Biochemist: The target is a DUF4325 domain-containing protein from an Oxalobacteraceae bacterium: MKPSLRTPNEIGIRFLGSRDRARELRHQVEKMLAESGEVTLDFSDIQVGQSFVDELVGVLLLVRGPGVLEQLIFKSCAPNVRAAIEFVVADRYDEYVRTRAH

The starting binder is a nanobody, numbered sequentially along its chain: QVQLQESGGGLVQPGGSLRLSCAASGRTFSDNSMSWFRQAPGKEREFVAVAPAGGGPAFYADSVQGRFTVSRDDAKNTVYLQMNSLKPEDTAVYYCAISEWENGRISFPYWGQGTQVTVSS

Co-folded model of the target and the binder:
């Protein structure tokens, strides 16, 4: 039986995970973006490292371009999570621009 | 127009200290996180520290935890990085950045031009 897909455009990030776990969540986020056009990432109850945030958000930004940030809402972020998001966004935006300038 | 200007870099011996400043202009940033990043030659840019808006606890990269202290003076629209017990591997161009958040959305950060820190004997 498939889980009921409720209309919430929100996904919970609940534990410090590996890049593998972040990749699984990123694929789910990509699917939700195709369906709803806006996704809320809820970071309550979680401590995340830079590599997890990079795989989840950074790869999204690099692949889809910086405009994807208009489709993402970051909820319940502790200061270290905000810092990781801030770094990842800045770093991957810089990479996106450099690789597209050619 | 927003501008960020880092200062305070220089040459220092291992074990020494430096204090970096980043002065922001163009508007007030008391409601924004102010962060430090660095980039060594041939390496990727990396996070160093963040001073969150509203006086929340600072966050540091593991490599600088316990040696660096970030602070801010909102009246001067300025963020500082006190760097103690400097090591050769801290050699890099140091950048400040200001992240903009609105209703849970992040926009692209403002970046400074960078200031060089060189740690060598």
């Amino acid at each position: 039986m498939k889980p009921s897909l409720r209309t919430p455009n929100e996904i919970g990030i609940r534990f410090l995970g590996s890049r593998d776990r972040a990749r699984e969540l990123r694929h789910q986020v990509e699917k939700m973006l195709a369906e709803s056009g806006e996704v809320t990432l809820d970071f309550s109850d979680i401590q995340v490292g830079q590599s997890f945030v990079d795989e989840l958000v950074g790869v999204l930004l690099l692949v889809r371009g910086p405009g994807v940030l208009e489709q993402l809402i970051f909820k319940s972020c502790a200061p270290n999570v905000r810092a990781a998001i801030e770094f990842v966004v800045a770093d991957r935006y810089d990479e996106y621009v450099r690789t597209r300038a050619h | 127009q927003v501008q960020l200007q880092e200062s305070g870099g220089g040459l220092v011996q291992p074990g020494g200290s430096l204090r970096l400043s980043c002065a922001a202009s163009g508007r007030t940033f008391s409601d924004n996180s102010m962060s430090w990043f660095r980039q060594a030659p041939g390496k990727e840019r990396e996070f160093v520290a963040v001073a969150p808006a509203g006086g929340g606890p600072a966050f540091y990269a593991d490599s600088v935890q316990g040696r660096f202290t970030v602070s801010r003076d909102d009246a001067k629209n300025t963020v500082y990085l006190q760097m103690n017990s400097l090591k050769p591997e801290d050699t890099a161009v140091y950048y400040c950045a200001i992240s903009e958040w609105e209703n849970g959305r992040i926009s692209f950060p403002y970046w400074g031009q960078g200031t060089q820190v060189t740690v060598s004997s």

How does it sit?

Structural biologist: All structures and outcomes here are computed predictions, with no binding measured. The nanobody's CDR3 loop lies against the target's helix around Glu86 and the neighboring strand around Phe74. Its framework residues Phe37 and Phe47 cover target Phe87, while its Arg45 pairs with target Asp94.

Biochemist: How would binding shift if the binder took on Ser99 to Leu, in CDR3?

Structural biologist: It would probably not shift. Serine rests against target Glu86, and leucine also reaches Val89 and Ala90. However, binder residues 106 and 108 lose some packing, which may cancel the gain. The starting design remains the current lead.

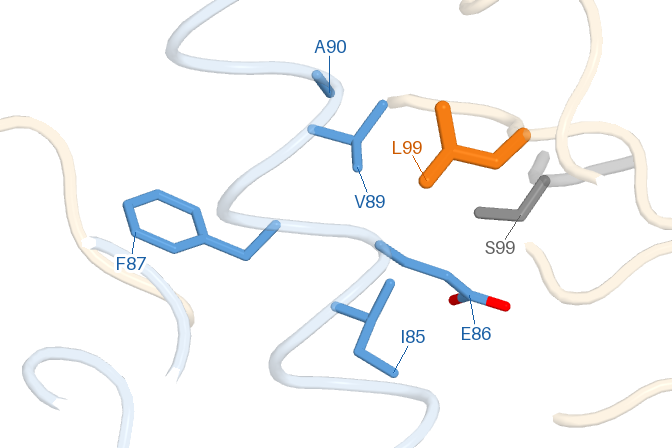
Ser99 to Leu near target Glu86, Val89 and Ala90, with the old side chain gray, the new one orange and target residues blue. Here and below, any dashes link polar atoms that lie close in one sampled model; some don't hold up in repeat predictions, and the text doesn't count them.

Biochemist: Where does Ser99 to Glu with Ile106 to Leu stand against the current lead?

Structural biologist: Behind it in predicted binding, with no reliable pose. Binder Ile106 normally fills a largely hydrophobic patch formed by target Phe74, Ile85, Glu86 and Val89. Leucine could fit differently, or the new glutamate could repel Glu86; this step cannot separate them.

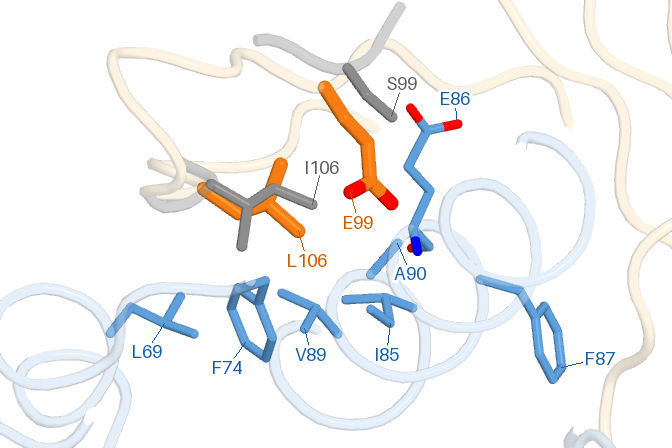
Ser99 to Glu and Ile106 to Leu near target Phe74, Ile85, Glu86 and Val89.

Biochemist: Following Phe59 to Glu in CDR2 and Ser99 to Arg, how does the binder compare?

Structural biologist: It is predicted to bind far worse, and its placement becomes uncertain. Phe59 only grazed target Asn80. Arginine might seem a natural partner for target Glu86, but its bulk could crowd the interface. Either mutation may be responsible.

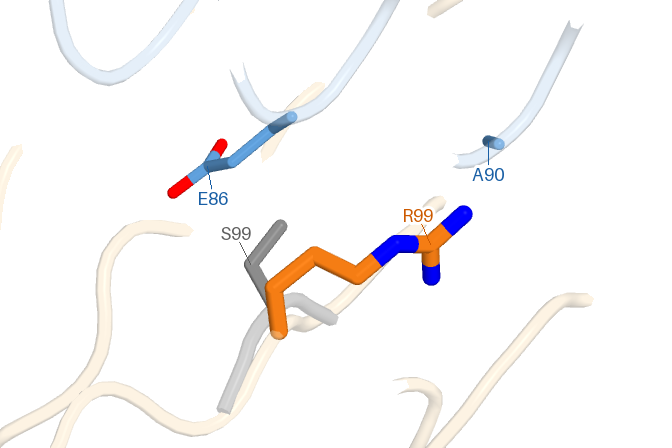
Ser99 to Arg near target Glu86 and Ala90.

Biochemist: Any binding penalty from Trp101 to Leu with Asn103 to Asp, both in CDR3?

Structural biologist: Yes, a predicted penalty, and no dependable pose. Trp101 lay against target Phe74, Arg82, Ile85 and Glu86, hydrogen bonding to that glutamate, whereas Asn103 just brushed target Ile73. I suspect the smaller leucine, which lacks a side-chain donor, though it isn't isolated.

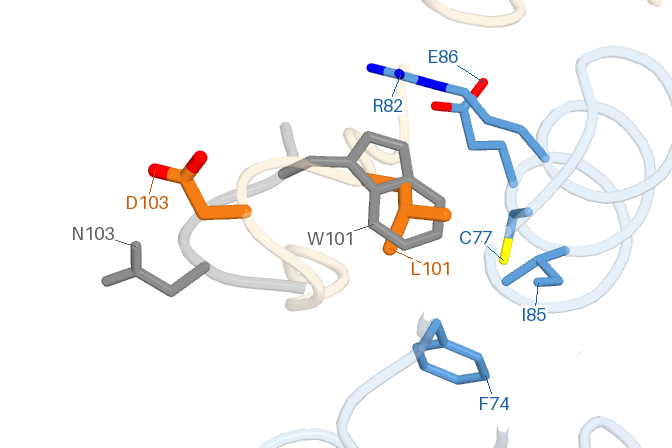
Trp101 to Leu and Asn103 to Asp near target Phe74, Arg82, Ile85 and Glu86.

Biochemist: Does Asn103 to Asp with Phe108 to Pro, also in CDR3, leave the target bound more firmly?

Structural biologist: Yes, more firmly in the prediction, and this becomes the current lead. Asp103 still only skims target Ile73. Pro108 keeps phenylalanine's contacts with target Leu69 and Tyr93 but loses Pro66. Proline might stiffen the loop, but the contacts don't explain the gain or say which mutation supplies it.

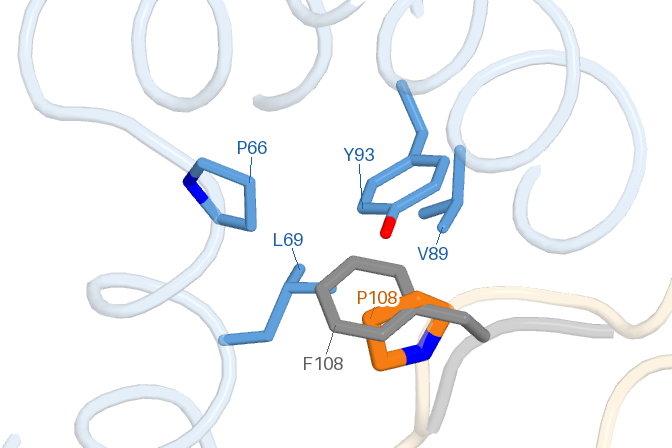
Phe108 to Pro near target Pro66, Leu69 and Tyr93.

Biochemist: Is Gly104 to Asp with Ile106 to Arg likely to strengthen binding?

Structural biologist: No, it probably weakens it greatly, and no clear pose emerges. The backbone of binder Gly104 was hydrogen bonded to that of target Phe74. Aspartate adds charge at this close approach, while arginine brings charge into Ile106's hydrophobic patch. Either could be costly.

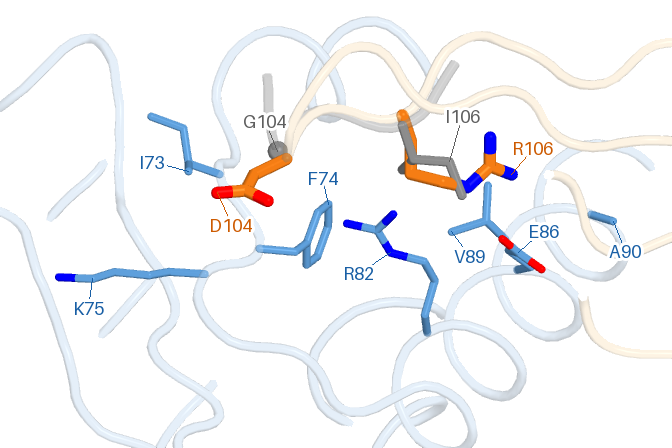
Gly104 to Asp and Ile106 to Arg near target Ile73, Phe74, Glu86 and Val89.

Biochemist: How would binding shift with Ser99 to Asn and, at the end of CDR3, Pro109 to Ile?

Structural biologist: It would likely weaken. Asn99 still meets target Glu86, but Ile109 keeps only Ala90 where proline also touched Tyr93. Binder Ile106 loses target Ile85, and Pro108 loses Leu69, suggesting that one or both mutations unsettle the loop.

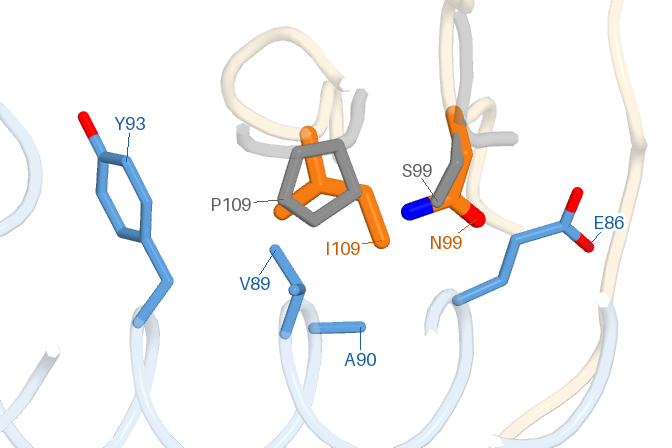
Ser99 to Asn and Pro109 to Ile near target Glu86, Ala90 and Tyr93.

Biochemist: Where does Gly104 to Arg with Ile106 to Tyr stand?

Structural biologist: Far behind the current lead in predicted binding, with no trustworthy placement. Both side chains grow, one at the backbone pairing with target Phe74 and the other over Ile85 and Val89. Crowding is plausible at either site.

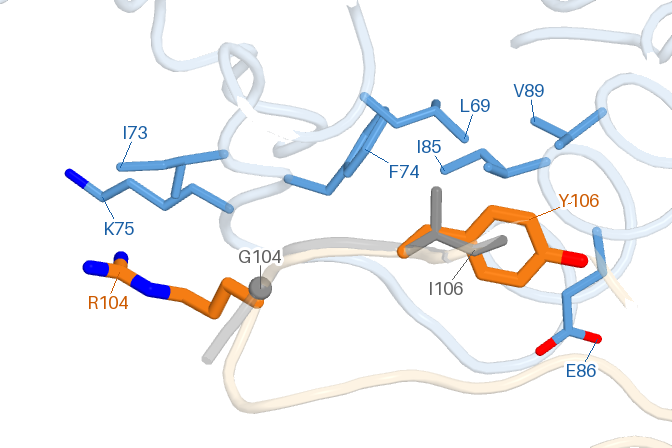
Gly104 to Arg and Ile106 to Tyr near target Phe74, Ile85 and Val89.

Biochemist: Following Ile106 to Leu and Pro108 to Ile, how does it compare?

Structural biologist: It is predicted to bind far better and becomes the current lead. Leu106 holds target Ile85 and Val89 but gives up Phe74 and Glu86. Residue 108 trades target Leu69 for Pro66 and stays on Tyr93. Branched isoleucine may suit that nonpolar surface, though the contacts alone don't account for so large a gain.

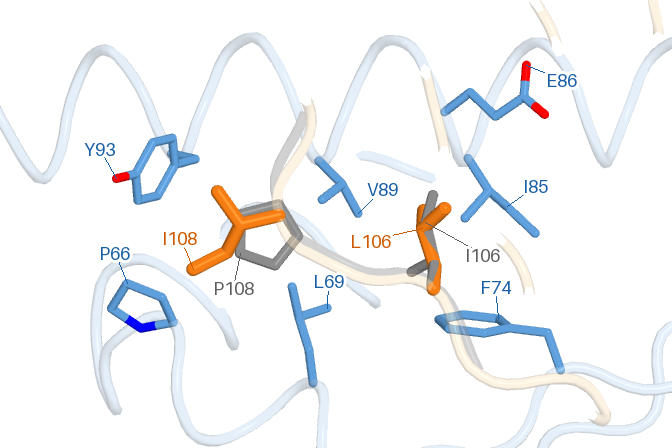
Ile106 to Leu and Pro108 to Ile near target Pro66, Ile85, Val89 and Tyr93.

Biochemist: Any penalty from Ser99 to Ala with Ile108 to Leu?

Structural biologist: Yes, binding is expected to weaken. Ala99 still touches target Glu86, and Leu108 even adds target Leu69 to Pro66 and Tyr93, so lost contacts aren't the explanation. Serine's hydroxyl or isoleucine's shape may matter.

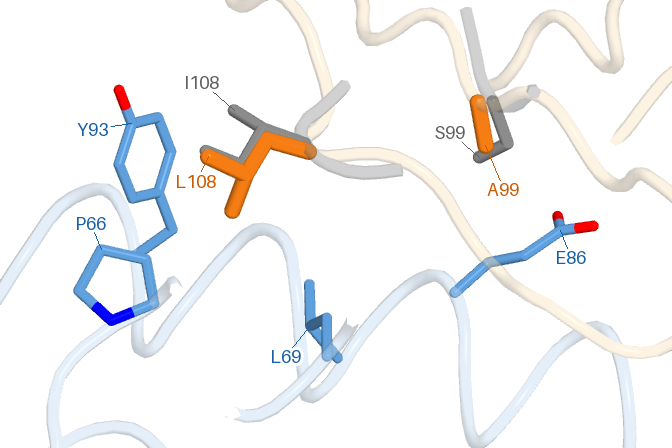
Ser99 to Ala and Ile108 to Leu near target Pro66, Leu69, Glu86 and Tyr93.

Biochemist: Does changing Leu106 back to Ile leave the target held more firmly?

Structural biologist: Yes, in the prediction, making this the current lead. Isoleucine regains target Phe74 and Glu86 while keeping Ile85 and Val89, so branching near the backbone seems to fit this patch better. That also points to Ile108 as the source of the earlier large gain.

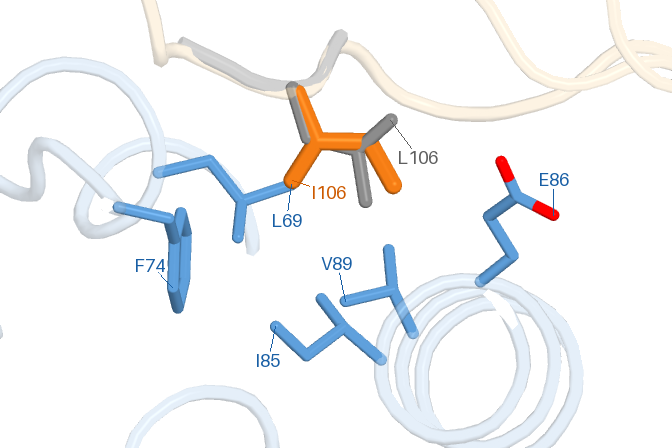
Leu106 to Ile near target Phe74, Ile85, Glu86 and Val89.

Biochemist: Is Ser33 to Asp, in CDR1, likely to strengthen binding?

Structural biologist: No, it is probably neutral, so serine stays. Ser33 hydrogen bonds to target Glu86. Aspartate instead forms a salt bridge with target Arg82 but sits close to Glu86's negative charge. Attraction and repulsion may cancel.

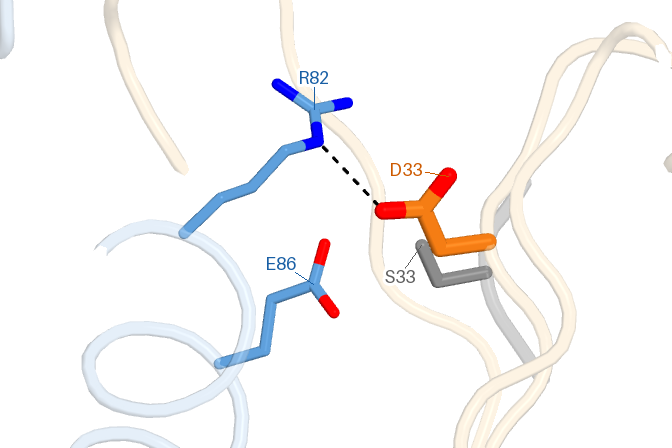
Ser33 to Asp near target Arg82 and Glu86.

Biochemist: How would binding shift with Phe59 to His and Gly104 to Asn?

Structural biologist: It would likely weaken sharply. In the current lead, Phe59 rests on target Pro79, whereas histidine finds no lasting contact. Asn104 preserves the backbone bond to target Phe74, and binder Trp111 loses its packing against target Asp94. Suspicion falls on position 59.

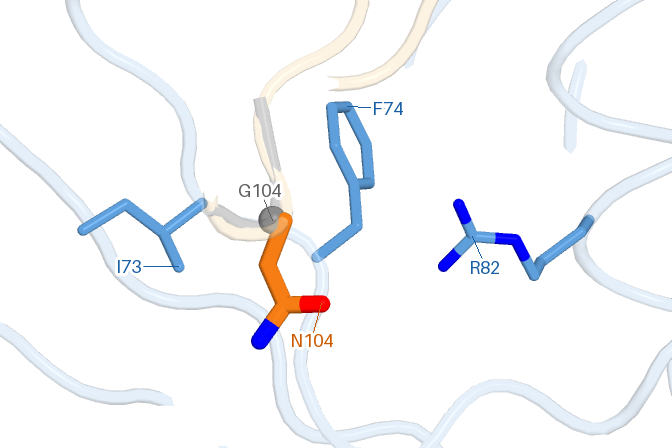
Gly104 to Asn near target Ile73, Phe74 and Arg82.

Biochemist: Where does Phe59 to His stand on its own?

Structural biologist: Far behind the current lead in predicted binding. The contact with target Pro79 disappears again, and binder Trp111 loses a hydrogen bond to the backbone of target Ala90. Aromatic rings stack well on proline, and the smaller, more polar histidine appears unable to replace phenylalanine here.

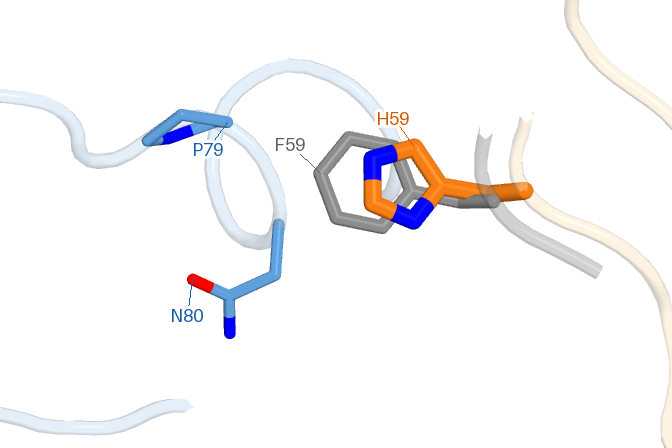
Phe59 to His near target Pro79 and Asn80.

Biochemist: And with Gly104 to Asn alone, how does the binder compare?

Structural biologist: It is predicted to bind comparably, so glycine stays. Asparagine keeps the backbone bond and adds packing against target Phe74, without evident benefit. Position 104 can therefore accept a side chain, and His59 is enough to explain that pair's loss.

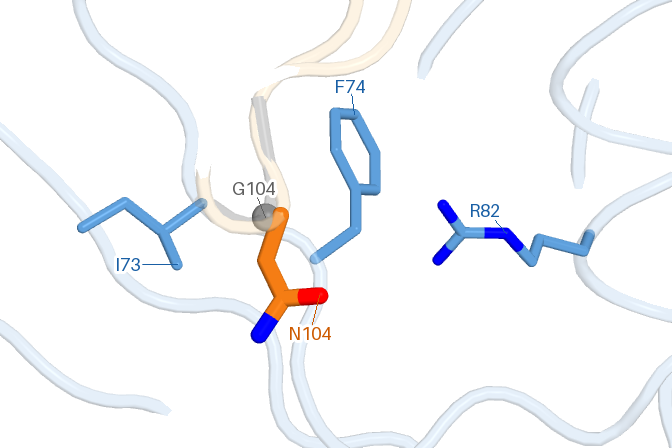
Gly104 to Asn on its own, near target Ile73, Phe74 and Arg82.

Biochemist: Any penalty from Trp101 to Phe?

Structural biologist: Yes, a large predicted one. Phenylalanine still touches target Phe74, Arg82, Ile85 and Glu86, but the hydrogen bond to Glu86 is gone, with a backbone bond to Arg82 appearing instead. Binder Trp111 also slips off target Asp94. Tryptophan's ring NH and broader face probably matter, consistent with the leucine variant.

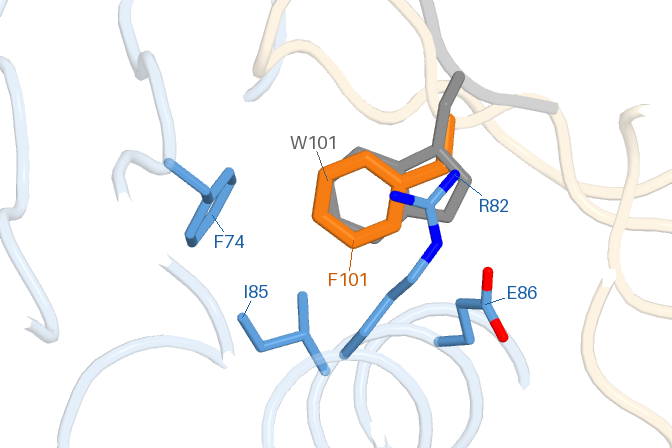
Trp101 to Phe near target Phe74, Arg82, Ile85 and Glu86.

Biochemist: Which design comes out best overall?

Structural biologist: The one carrying Asn103 to Asp and Phe108 to Ile. It has a confidently modelled interface and is predicted to bind far better than the start: QVQLQESGGGLVQPGGSLRLSCAASGRTFSDNSMSWFRQAPGKEREFVAVAPAGGGPAFYADSVQGRFTVSRDDAKNTVYLQMNSLKPEDTAVYYCAISEWEDGRISIPYWGQGTQVTVSS

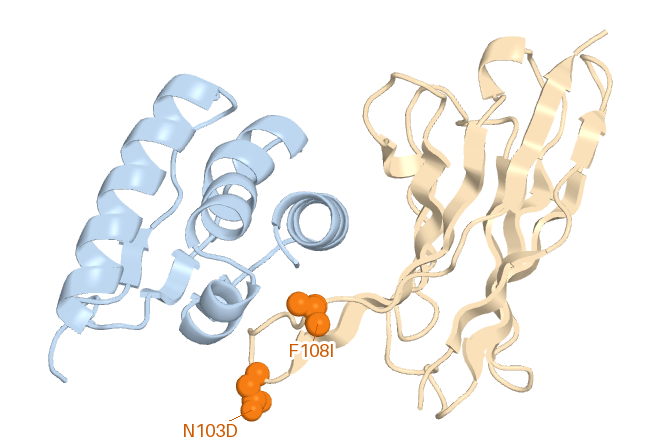
The final complex, with the target pale blue, the binder pale orange and side chains that differ from the start as orange spheres.

Biochemist: So what does this target want from a binder?

Structural biologist: The predictions favor tryptophan at binder position 101, covering the target's Phe74 and Ile85 while donating a hydrogen bond to Glu86. They favor isoleucine at 106 over that same patch and Val89, isoleucine at 108 against target Tyr93, and phenylalanine at 59 on target Pro79.

Around that core, the best design keeps small serines at 33 and 99 beside target Glu86, Pro109 on target Ala90, and the backbone bond from 104 to target Phe74. Binder Arg45 and Arg105 form salt bridges with target Asp94 and Glu38, and framework aromatics cover target Phe87 and Ala90, though those binder residues are never varied. Asp103's own contribution is unresolved.

The predictions argue against shrinking Trp101 or putting histidine at 59. Charged residues at 99, 104 or 106 also look risky, although they appear only in paired mutations. Extra contacts alone, as with Leu99 or Asn104, bring no predicted gain.